# A nanobody against an HNH motif protein, swap by swap

An arginine sat on a loop of the target, next to a proline, and the starting nanobody surrounded it with acidic, polar and aromatic side chains. The target was a bacterial protein containing an HNH endonuclease signature motif. Nothing here was measured: every structure was a prediction, and every effect on binding was judged by evaluating those modelled interfaces.

Target sequence: MPRKHNTDANGSEWTEITKLEIWYKAQPISGRPSNLWRRDCCGFAIRYTDFGNRDSMYGWEIDHIYPVAKGGNDNPRNLQPLNWKNNAQKGDSLTWNCPK

Starting nanobody: EVQLLESGGGLVQPGGSLRLSCAASGRTSSIDAMAWFRQAPGKERELVSEIDDDGNTHYADSVKGRFTISRDNSKNTLYLQMNSLKPEDTAVYYCNAFRLYGPDSDDYWGQGTLVTVSS

A model of the two together, with the target as the first chain:
């Protein structure tokens, strides 16, 4: 069975400490509270309180840059915040690029 | 277009209270957050408080516990209840509406309302 999305390499929920650390990798939005609003690497808006919420257009997840399915681990350097639409598009791809 | 009209500013003594209102009109259904900013003479405009469309709030440290932001969605009206006012709160207060779309965003601003806190 495939690993549930938005989980660590062992399929466990992310801790609040990891969530906060990875959130702050996202780009702040000028003039807005950076603890509430940011943009992922593709420029898609994310809202902190919408973590794991695929019903929100601002829902976001922690992505393994090198996918767990291909041997990626939970090192913070291998983790990034993505809007859930970008994360779903990326999947387990090693060659994914932001949509245009 | 979104149009914002502030009211409720005035002169008040230290320790007093004021309630600011901001009436929003136009294309308000796409607004992701509304906020109050203020600008004191000789200073940059600063965020005072924000409320998003889910009701999450944010306050600048300088106003926490004294100011309360709220929104009446049925009237498209944003409020700022300001209690325990200090001379440092003297500024022009601006209503702001914030809209996100793709990689871009829009800000809409009111004309401002003056709050003066003086003995």
């Amino acid at each position: 069975m495939p690993r549930k999305h938005n989980t660590d390499a062992n399929g466990s929920e992310w801790t609040e400490i990891t969530k906060l650390e990875i959130w702050y990798k996202a780009q702040p939005i000028s003039g807005r509270p950076s603890n509430l609003w940011r943009r992922d690497c593709c420029g898609f808006a994310i809202r902190y309180t919408d973590f794991g919420n695929r019903d929100s257009m601002y829902g976001w997840e922690i992505d393994h840059i090198y996918p767990v399915a291909k041997g990626g681990n939970d090192n913070p350097r291998n983790l990034q915040p993505l809007n859930w639409k970008n994360n779903a598009q990326k999947g387990d791809s090693l060659t994914w690029n932001c949509p245009k | 277009e979104v149009q914002l009209l502030e009211s409720g500013g005035g002169l008040v003594q230290p320790g007093g209270s004021l309630r600011l209102s901001c009436a929003a009109s136009g294309r308000t259904s796409s607004i992701d957050a509304m906020a109050w900013f203020r600008q004191a003479p000789g200073k940059e405009r600063e965020l005072v408080s924000e409320i998003d469309d889910d009701g999450n709030t944010h306050y600048a440290d300088s106003v926490k516990g004294r100011f309360t932001i709220s929104r009446d969605n049925s009237k498209n009206t944003l409020y700022l209840q300001m209690n325990s006012l200090k001379p440092e709160d003297t500024a022009v207060y601006y209503c702001n509406a914030f809209r996100l779309y793709g990689p871009d965003s829009d800000d809409y601003w009111g004309q401002g309302t003056l709050v003066t806190v003086s003995s």

Residues are numbered sequentially along each chain, without an antibody numbering scheme. That arginine was the target's Arg32, and it formed salt bridges with the binder's Glu50 and Asp107. Elsewhere, CDR2 aspartates met the target's Arg47, while the CDR3 backbone ran past the target's Arg39. Each variant was built on the best design so far, the template, and compared with it.

## H58L

With H58L in CDR2, predicted binding was weaker. The binder's histidine had rested against the target's Pro33, and the leucine variant had no reliable pose. Proline rings often stack on flat aromatic faces, which leucine lacks.

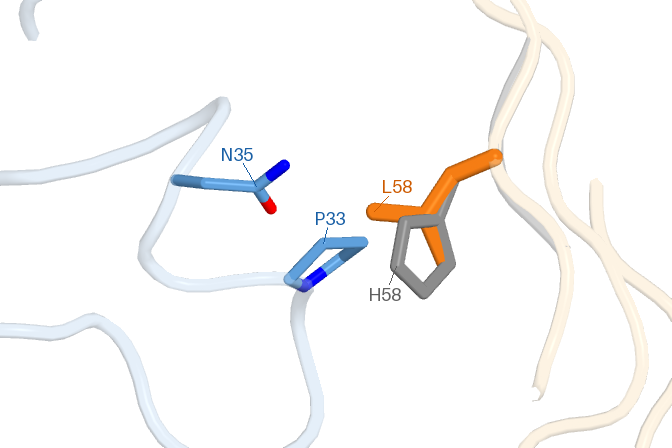
H58L overlaid on the template's pose near target Pro33 and Asn35, with the old side chain gray, the new one orange and target residues blue. In every panel, a dashed line is a polar contact in that particular model; the text follows the consensus of the predictions, so the two can differ.

## N96W

The CDR3 swap N96W came out behind in the prediction. The binder's asparagine had hydrogen-bonded to the target's Arg32. Tryptophan is much bulkier and has no side-chain oxygen to accept that bond, though the model was too uncertain to show where it went.

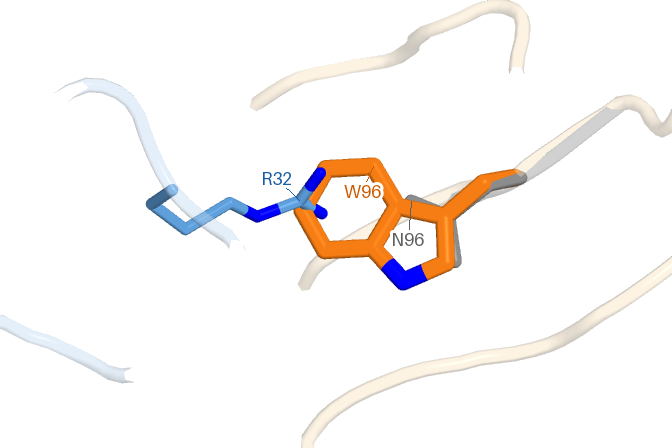
N96W overlaid on the template's pose beside target Arg32.

## D32Y, F98W and D107W

Predicted affinity fell when D32Y in CDR1 joined F98W and D107W in CDR3. The binder's Asp32 had hydrogen-bonded to the target's Tyr58, while Phe98 and Asp107 had held the target's Arg32 by packing and charge. Large aromatics replaced them all, no dependable pose emerged, and no one swap could be blamed.

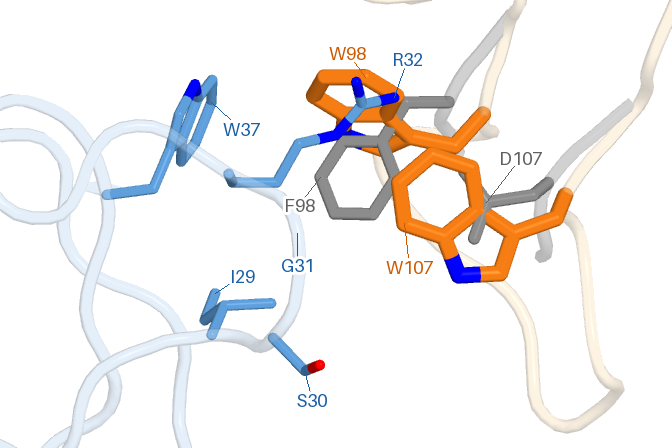
F98W and D107W overlaid on the template's pose near target Ile29, Arg32 and Trp37.

## N56Y and F98S

Pairing N56Y in CDR2 with F98S had a negative predicted effect. The swaps removed the asparagine that hydrogen-bonded to the target's Thr49 and the ring that lay against its Arg32. Either might have mattered, and the new complex could not be modelled with confidence.

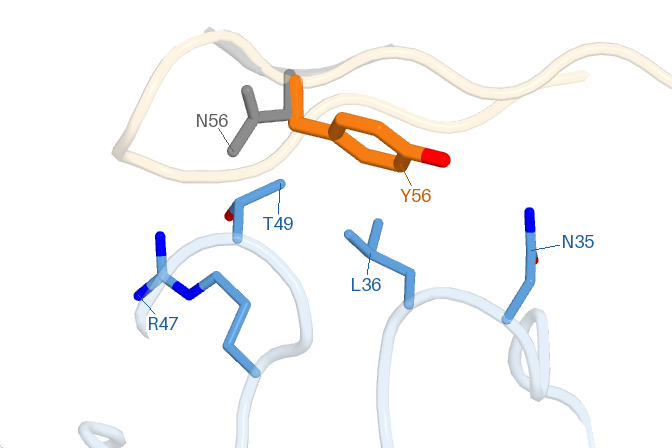
N56Y overlaid on the template's pose near target Leu36, Arg47 and Thr49.

## P103R

The variant carrying P103R in CDR3 was predicted to bind better. The binder's proline had offered a backbone hydrogen bond to the target's Arg39. Arginine instead hydrogen-bonded to the backbone of the target's Cys42 and Pro99 and lay against Gly43 and Phe44. Its long reach and donor-rich tip probably suited the carbonyls there. This became the template.

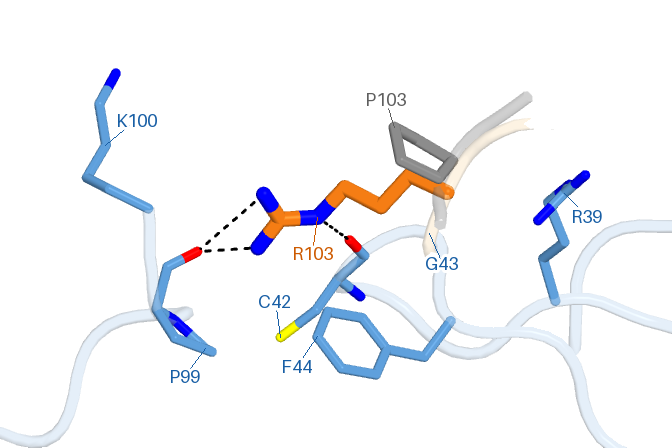
P103R among target Arg39, Cys42, Gly43, Phe44 and Pro99.

## N56F

N56F made predicted binding much weaker, and the pose became doubtful. Phenylalanine could not replace the asparagine's hydrogen bond to the target's Thr49. Together with the earlier tyrosine variant, this suggested that binder position 56 preferred a compact polar group.

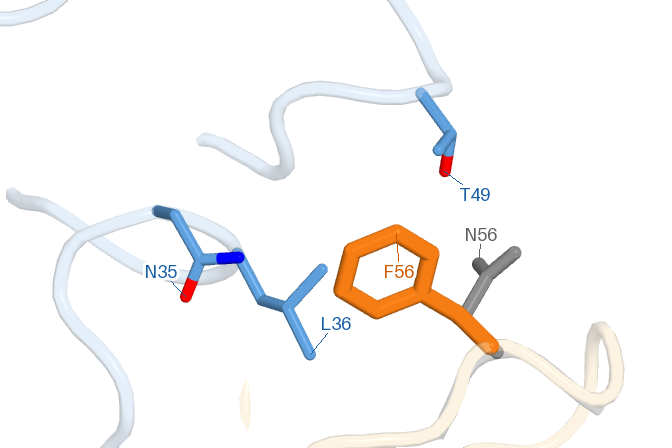
N56F overlaid on the template's pose near target Asn35, Leu36 and Thr49.

## D54F and R103Y

Combining D54F in CDR2 with R103Y sent predicted affinity sharply down. The binder's Asp54 had sat near a like charge, the target's Asp50, but had also formed a salt bridge with its Arg47. Any relief from repulsion came at the price of that bridge and of the binder's Arg103. The resulting arrangement was uncertain.

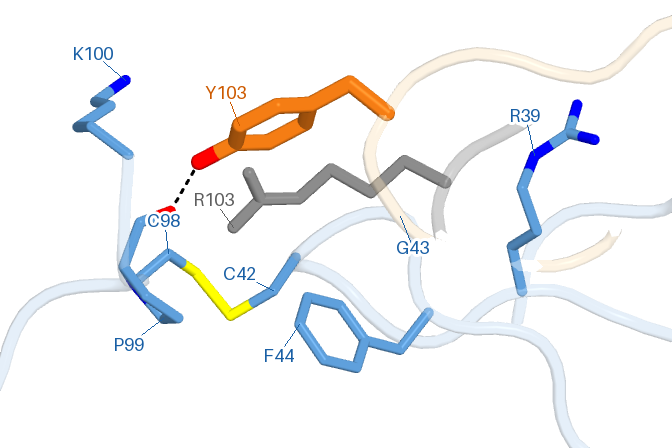
R103Y near target Cys42, Gly43, Phe44 and Pro99.

## E50I, L100D and R103I

E50I in CDR2, with L100D and R103I in CDR3, finished far behind in the prediction, without a credible pose. The binder's Glu50 had engaged the target's Arg32, Pro33 and Trp37, and Leu100 had nestled among its Trp37, Ala45 and Tyr58. The swaps put a charge at a greasy spot and hydrocarbon where Glu50 and Arg103 had made polar bonds. Any of these mismatches could have contributed.

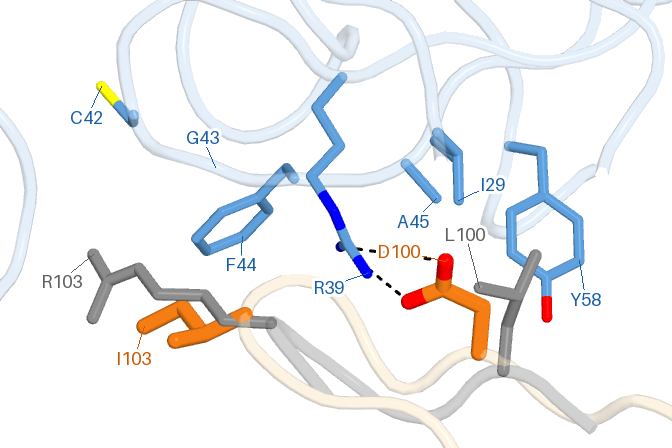
L100D and R103I near target Arg39, Phe44, Ala45 and Tyr58.

## F98D

For F98D, the predicted effect was strongly negative. The binder's phenylalanine had pressed against the target's Arg32, so an acid might have seemed a natural partner. Yet no reliable complex appeared. Perhaps the position was too enclosed for a charge, with Glu50 and Asp107 already serving that arginine.

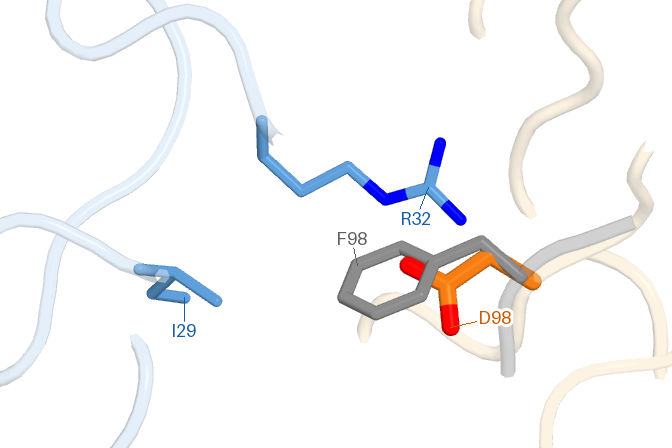
F98D overlaid on the template's pose near target Ile29 and Arg32.

## D107G

The D107G variant was predicted to bind far worse, and its placement was unresolved. Glycine erased the side chain that had formed a salt bridge with the target's Arg32. It may also have loosened the base of CDR3.

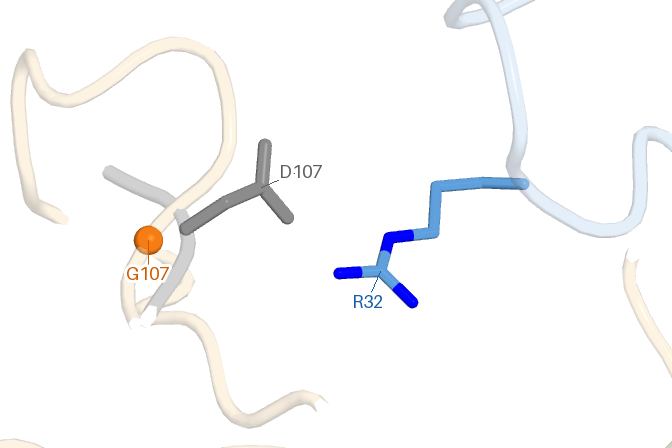
D107G overlaid on the template's pose beside target Arg32.

## D52W

Predicted affinity fell with D52W in CDR2. The binder's aspartate had paired with the target's Arg47. Tryptophan can stack on arginine, but no trustworthy pose supported that here, and lost charge or added bulk could explain the decline.

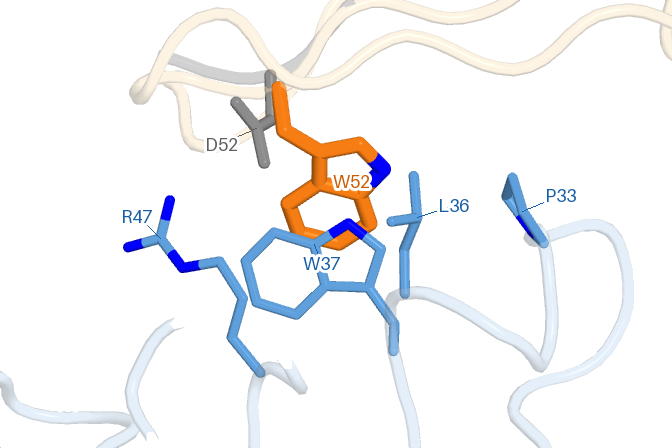
D52W overlaid on the template's pose near target Pro33, Trp37 and Arg47.

## H58R and R103E

H58R together with R103E gave much weaker predicted binding and an uncertain complex. The first swap removed the ring beside the target's Pro33. The second put an acid where arginine had bonded to the backbone of the target's Cys42 and Pro99, and glutamate cannot normally donate to carbonyls. Their separate costs were unknown.

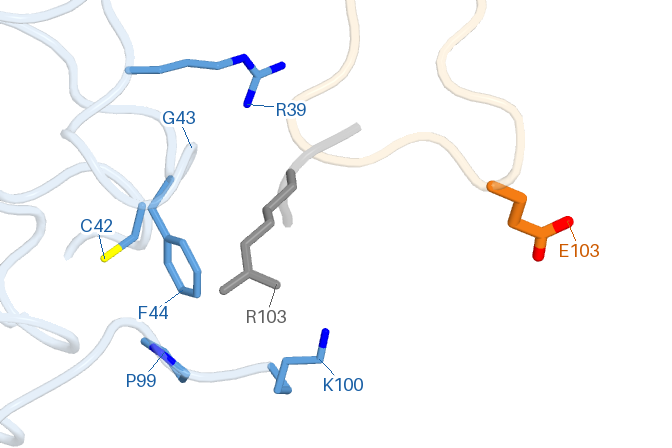
R103E overlaid on the template's pose near target Cys42, Phe44 and Pro99.

## H58Y and D104S

H58Y, accompanied by D104S in CDR3, came out ahead in the prediction. Tyrosine kept the histidine's contact with the target's Pro33, offering a broader ring. The binder's Asp104 had by then only grazed the target's Arg39, whereas serine made a backbone hydrogen bond to it. Either swap could have helped, and both entered the template.

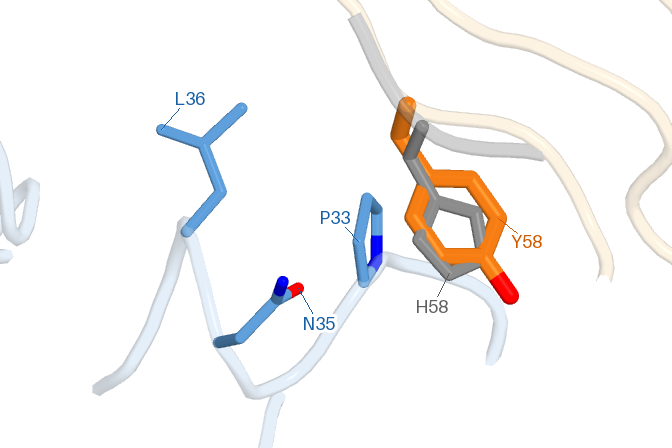
H58Y beside target Pro33, Asn35 and Leu36.

## D32Y, A35L and G102F

Predicted affinity dropped steeply with D32Y and A35L in CDR1 plus G102F in CDR3. The binder's Asp32 had bonded to the target's Tyr58, Ala35 had just brushed Arg32, and the Gly102 backbone had bonded to Arg39. Every replacement was larger, so crowding was plausible, but there was no firm pose in which to check.

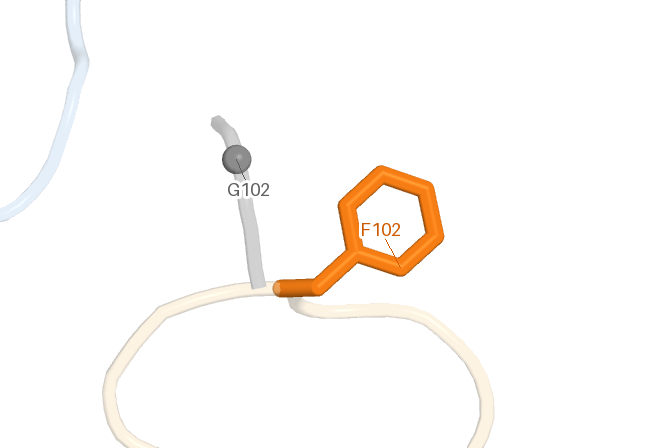
G102F overlaid on the template's pose, with no target residue near enough to draw.

## Y58D

Y58D was predicted to bind much worse, leaving the pose in doubt. A small charged group replaced the ring against the target's Pro33. Histidine and tyrosine had served at this binder position, while variants with leucine, arginine or aspartate had lost ground, which pointed to a preference for aromatics.

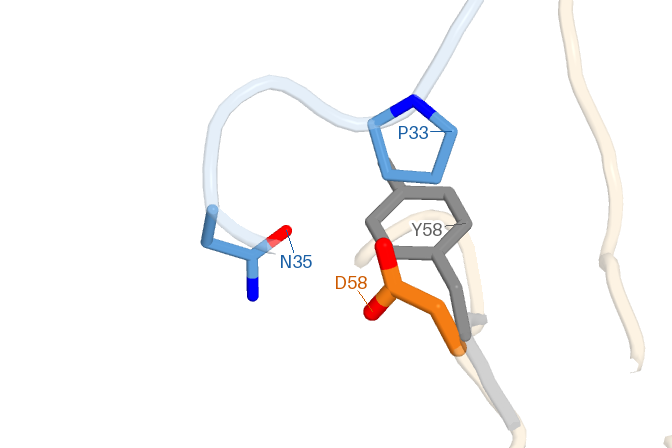
Y58D overlaid on the template's pose near target Pro33 and Asn35.

## F98A

With F98A, predicted affinity rose. Alanine still touched the target's Arg32, and the surrounding contacts shifted. The binder's Leu100 left the target's Ala45 and Tyr58 for Arg32, framework Phe37 met the target's Gly31, and the binder's Ser105 hydrogen-bonded to Arg39.

A small nonpolar group may have let the surfaces settle differently without burying a charge, as aspartate might have done. Serine was small too, but it was polar and had been tried only with N56Y. F98A was carried forward.

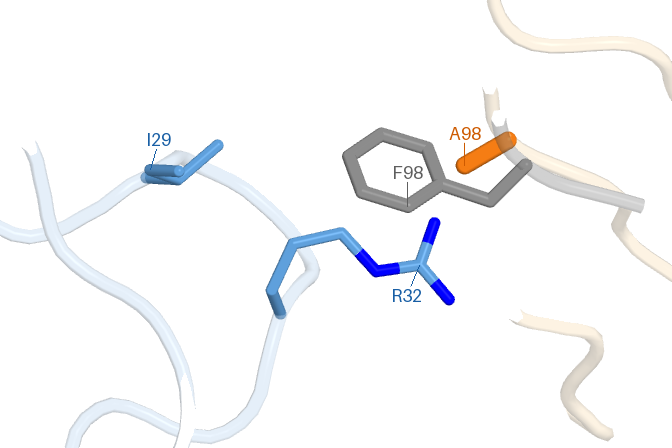
F98A beside target Ile29 and Arg32.

## D53Q and Y101K

The predicted effect of D53Q in CDR2 with Y101K in CDR3 was heavily negative. Glutamine gave up the charge that had paired with the target's Arg47. Lysine replaced a tyrosine that had only skimmed the target's Met57 and Tyr58, adding positive charge opposite an arginine-rich site. With the pose unsettled, either remained a suspect.

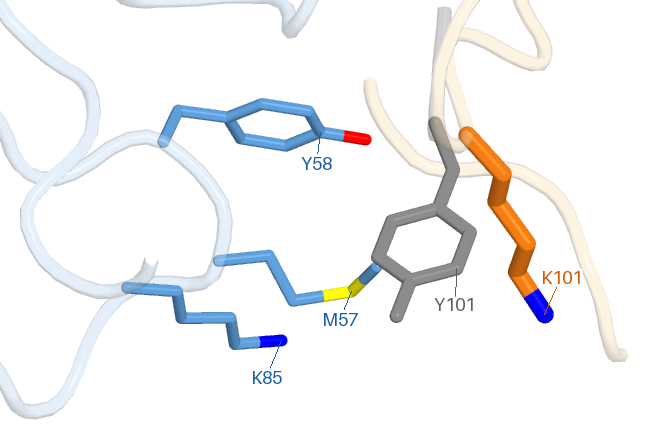
Y101K near target Met57, Tyr58 and Lys85.

## A35V

A35V left the design far behind in the prediction. Like alanine, valine hardly reached the target's Arg32, but the binder's Ala98 and Leu100 both lost their packing against it. Leu100 returned to the target's Tyr58, and the binder's Gly102 gained a backbone bond to its Ala45. The branched side chain may have nudged CDR3 off the arginine, at a cost those gains did not cover.

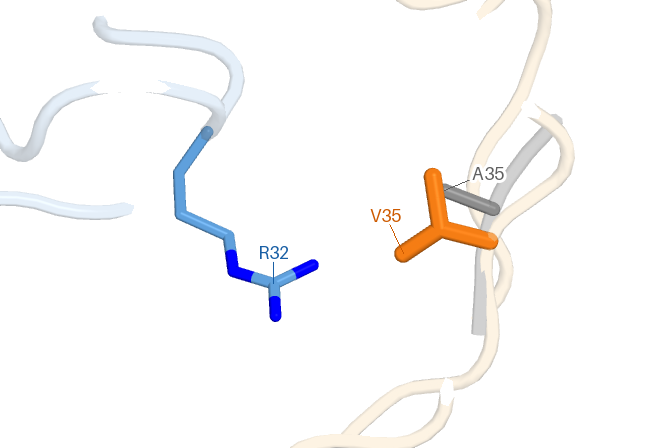
A35V beside target Arg32.

## G102N, S104Y and D107E

Predicted binding was stronger with G102N, S104Y and D107E, all in CDR3. The binder's Asn102 traded glycine's backbone bond to the target's Arg39 for packing on Phe44, which Arg103 relinquished. Tyr104 kept its backbone bond to Arg39, and Tyr101 gained one. The binder's Leu100 also made a backbone bond to the target's Tyr58.

Glu107 lost the salt bridge and only skirted the target's Ser30 and Arg32, while the binder's Glu50 gained packing against that arginine. So the bridge was dispensable in this setting, and the earlier glycine may have cost general negative charge or loop stability. No single swap could take the credit, and all were kept.

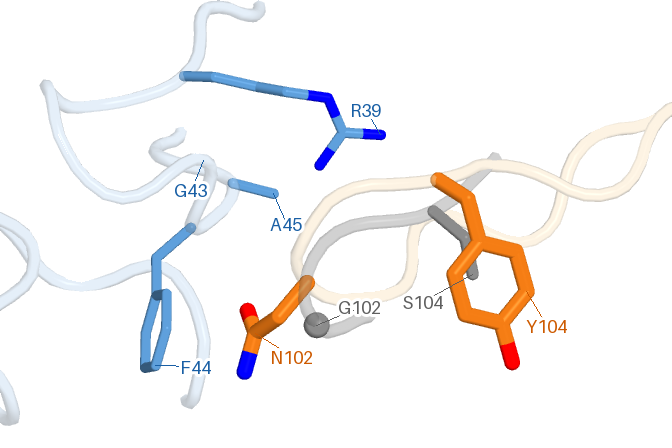
G102N and S104Y near target Arg39, Gly43, Phe44 and Ala45.

## What this target wants from a binder

That last variant was the best overall. It carried H58Y, F98A, G102N, P103R, D104Y and D107E relative to the start, had a confidently modelled interface, and was predicted to bind far better.

Final nanobody: EVQLLESGGGLVQPGGSLRLSCAASGRTSSIDAMAWFRQAPGKERELVSEIDDDGNTYYADSVKGRFTISRDNSKNTLYLQMNSLKPEDTAVYYCNAARLYNRYSDEYWGQGTLVTVSS

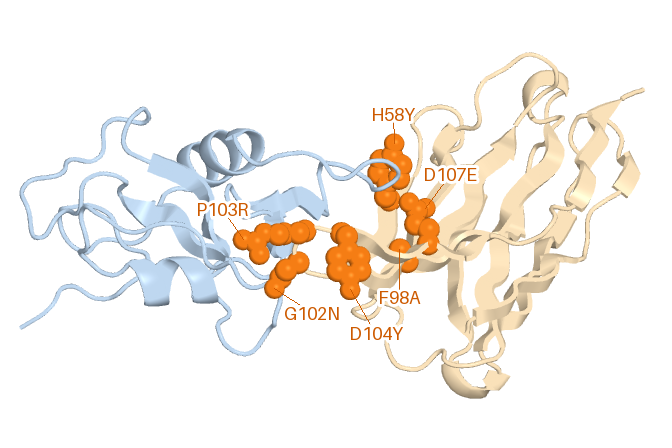
The final complex, with the target pale blue, the binder pale orange and side chains that differ from the start as orange spheres.

Around the target's Arg32, the predictions favored the binder's Glu50 for charge, Asn96 for hydrogen bonding, and small alanines at 35 and 98. They favored an aromatic at binder position 58 against the target's Pro33, a compact polar residue at 56 for its Thr49, and aspartates at 52 to 54 facing its Arg47. The binder's Asp32 and Leu100 stayed against the target's Trp37 and Tyr58, though they and several other residues were only changed in combination.

In CDR3, the models favored a backbone free to bond with the target's Arg39, an arginine at 103 reaching the backbone of its Cys42 and Pro99, and an acid at 107. They argued against extra bulk at binder positions 35 and 96, an acid at 58 or 98, and large rings in place of the polar side chains that met the target's Arg47 and Thr49.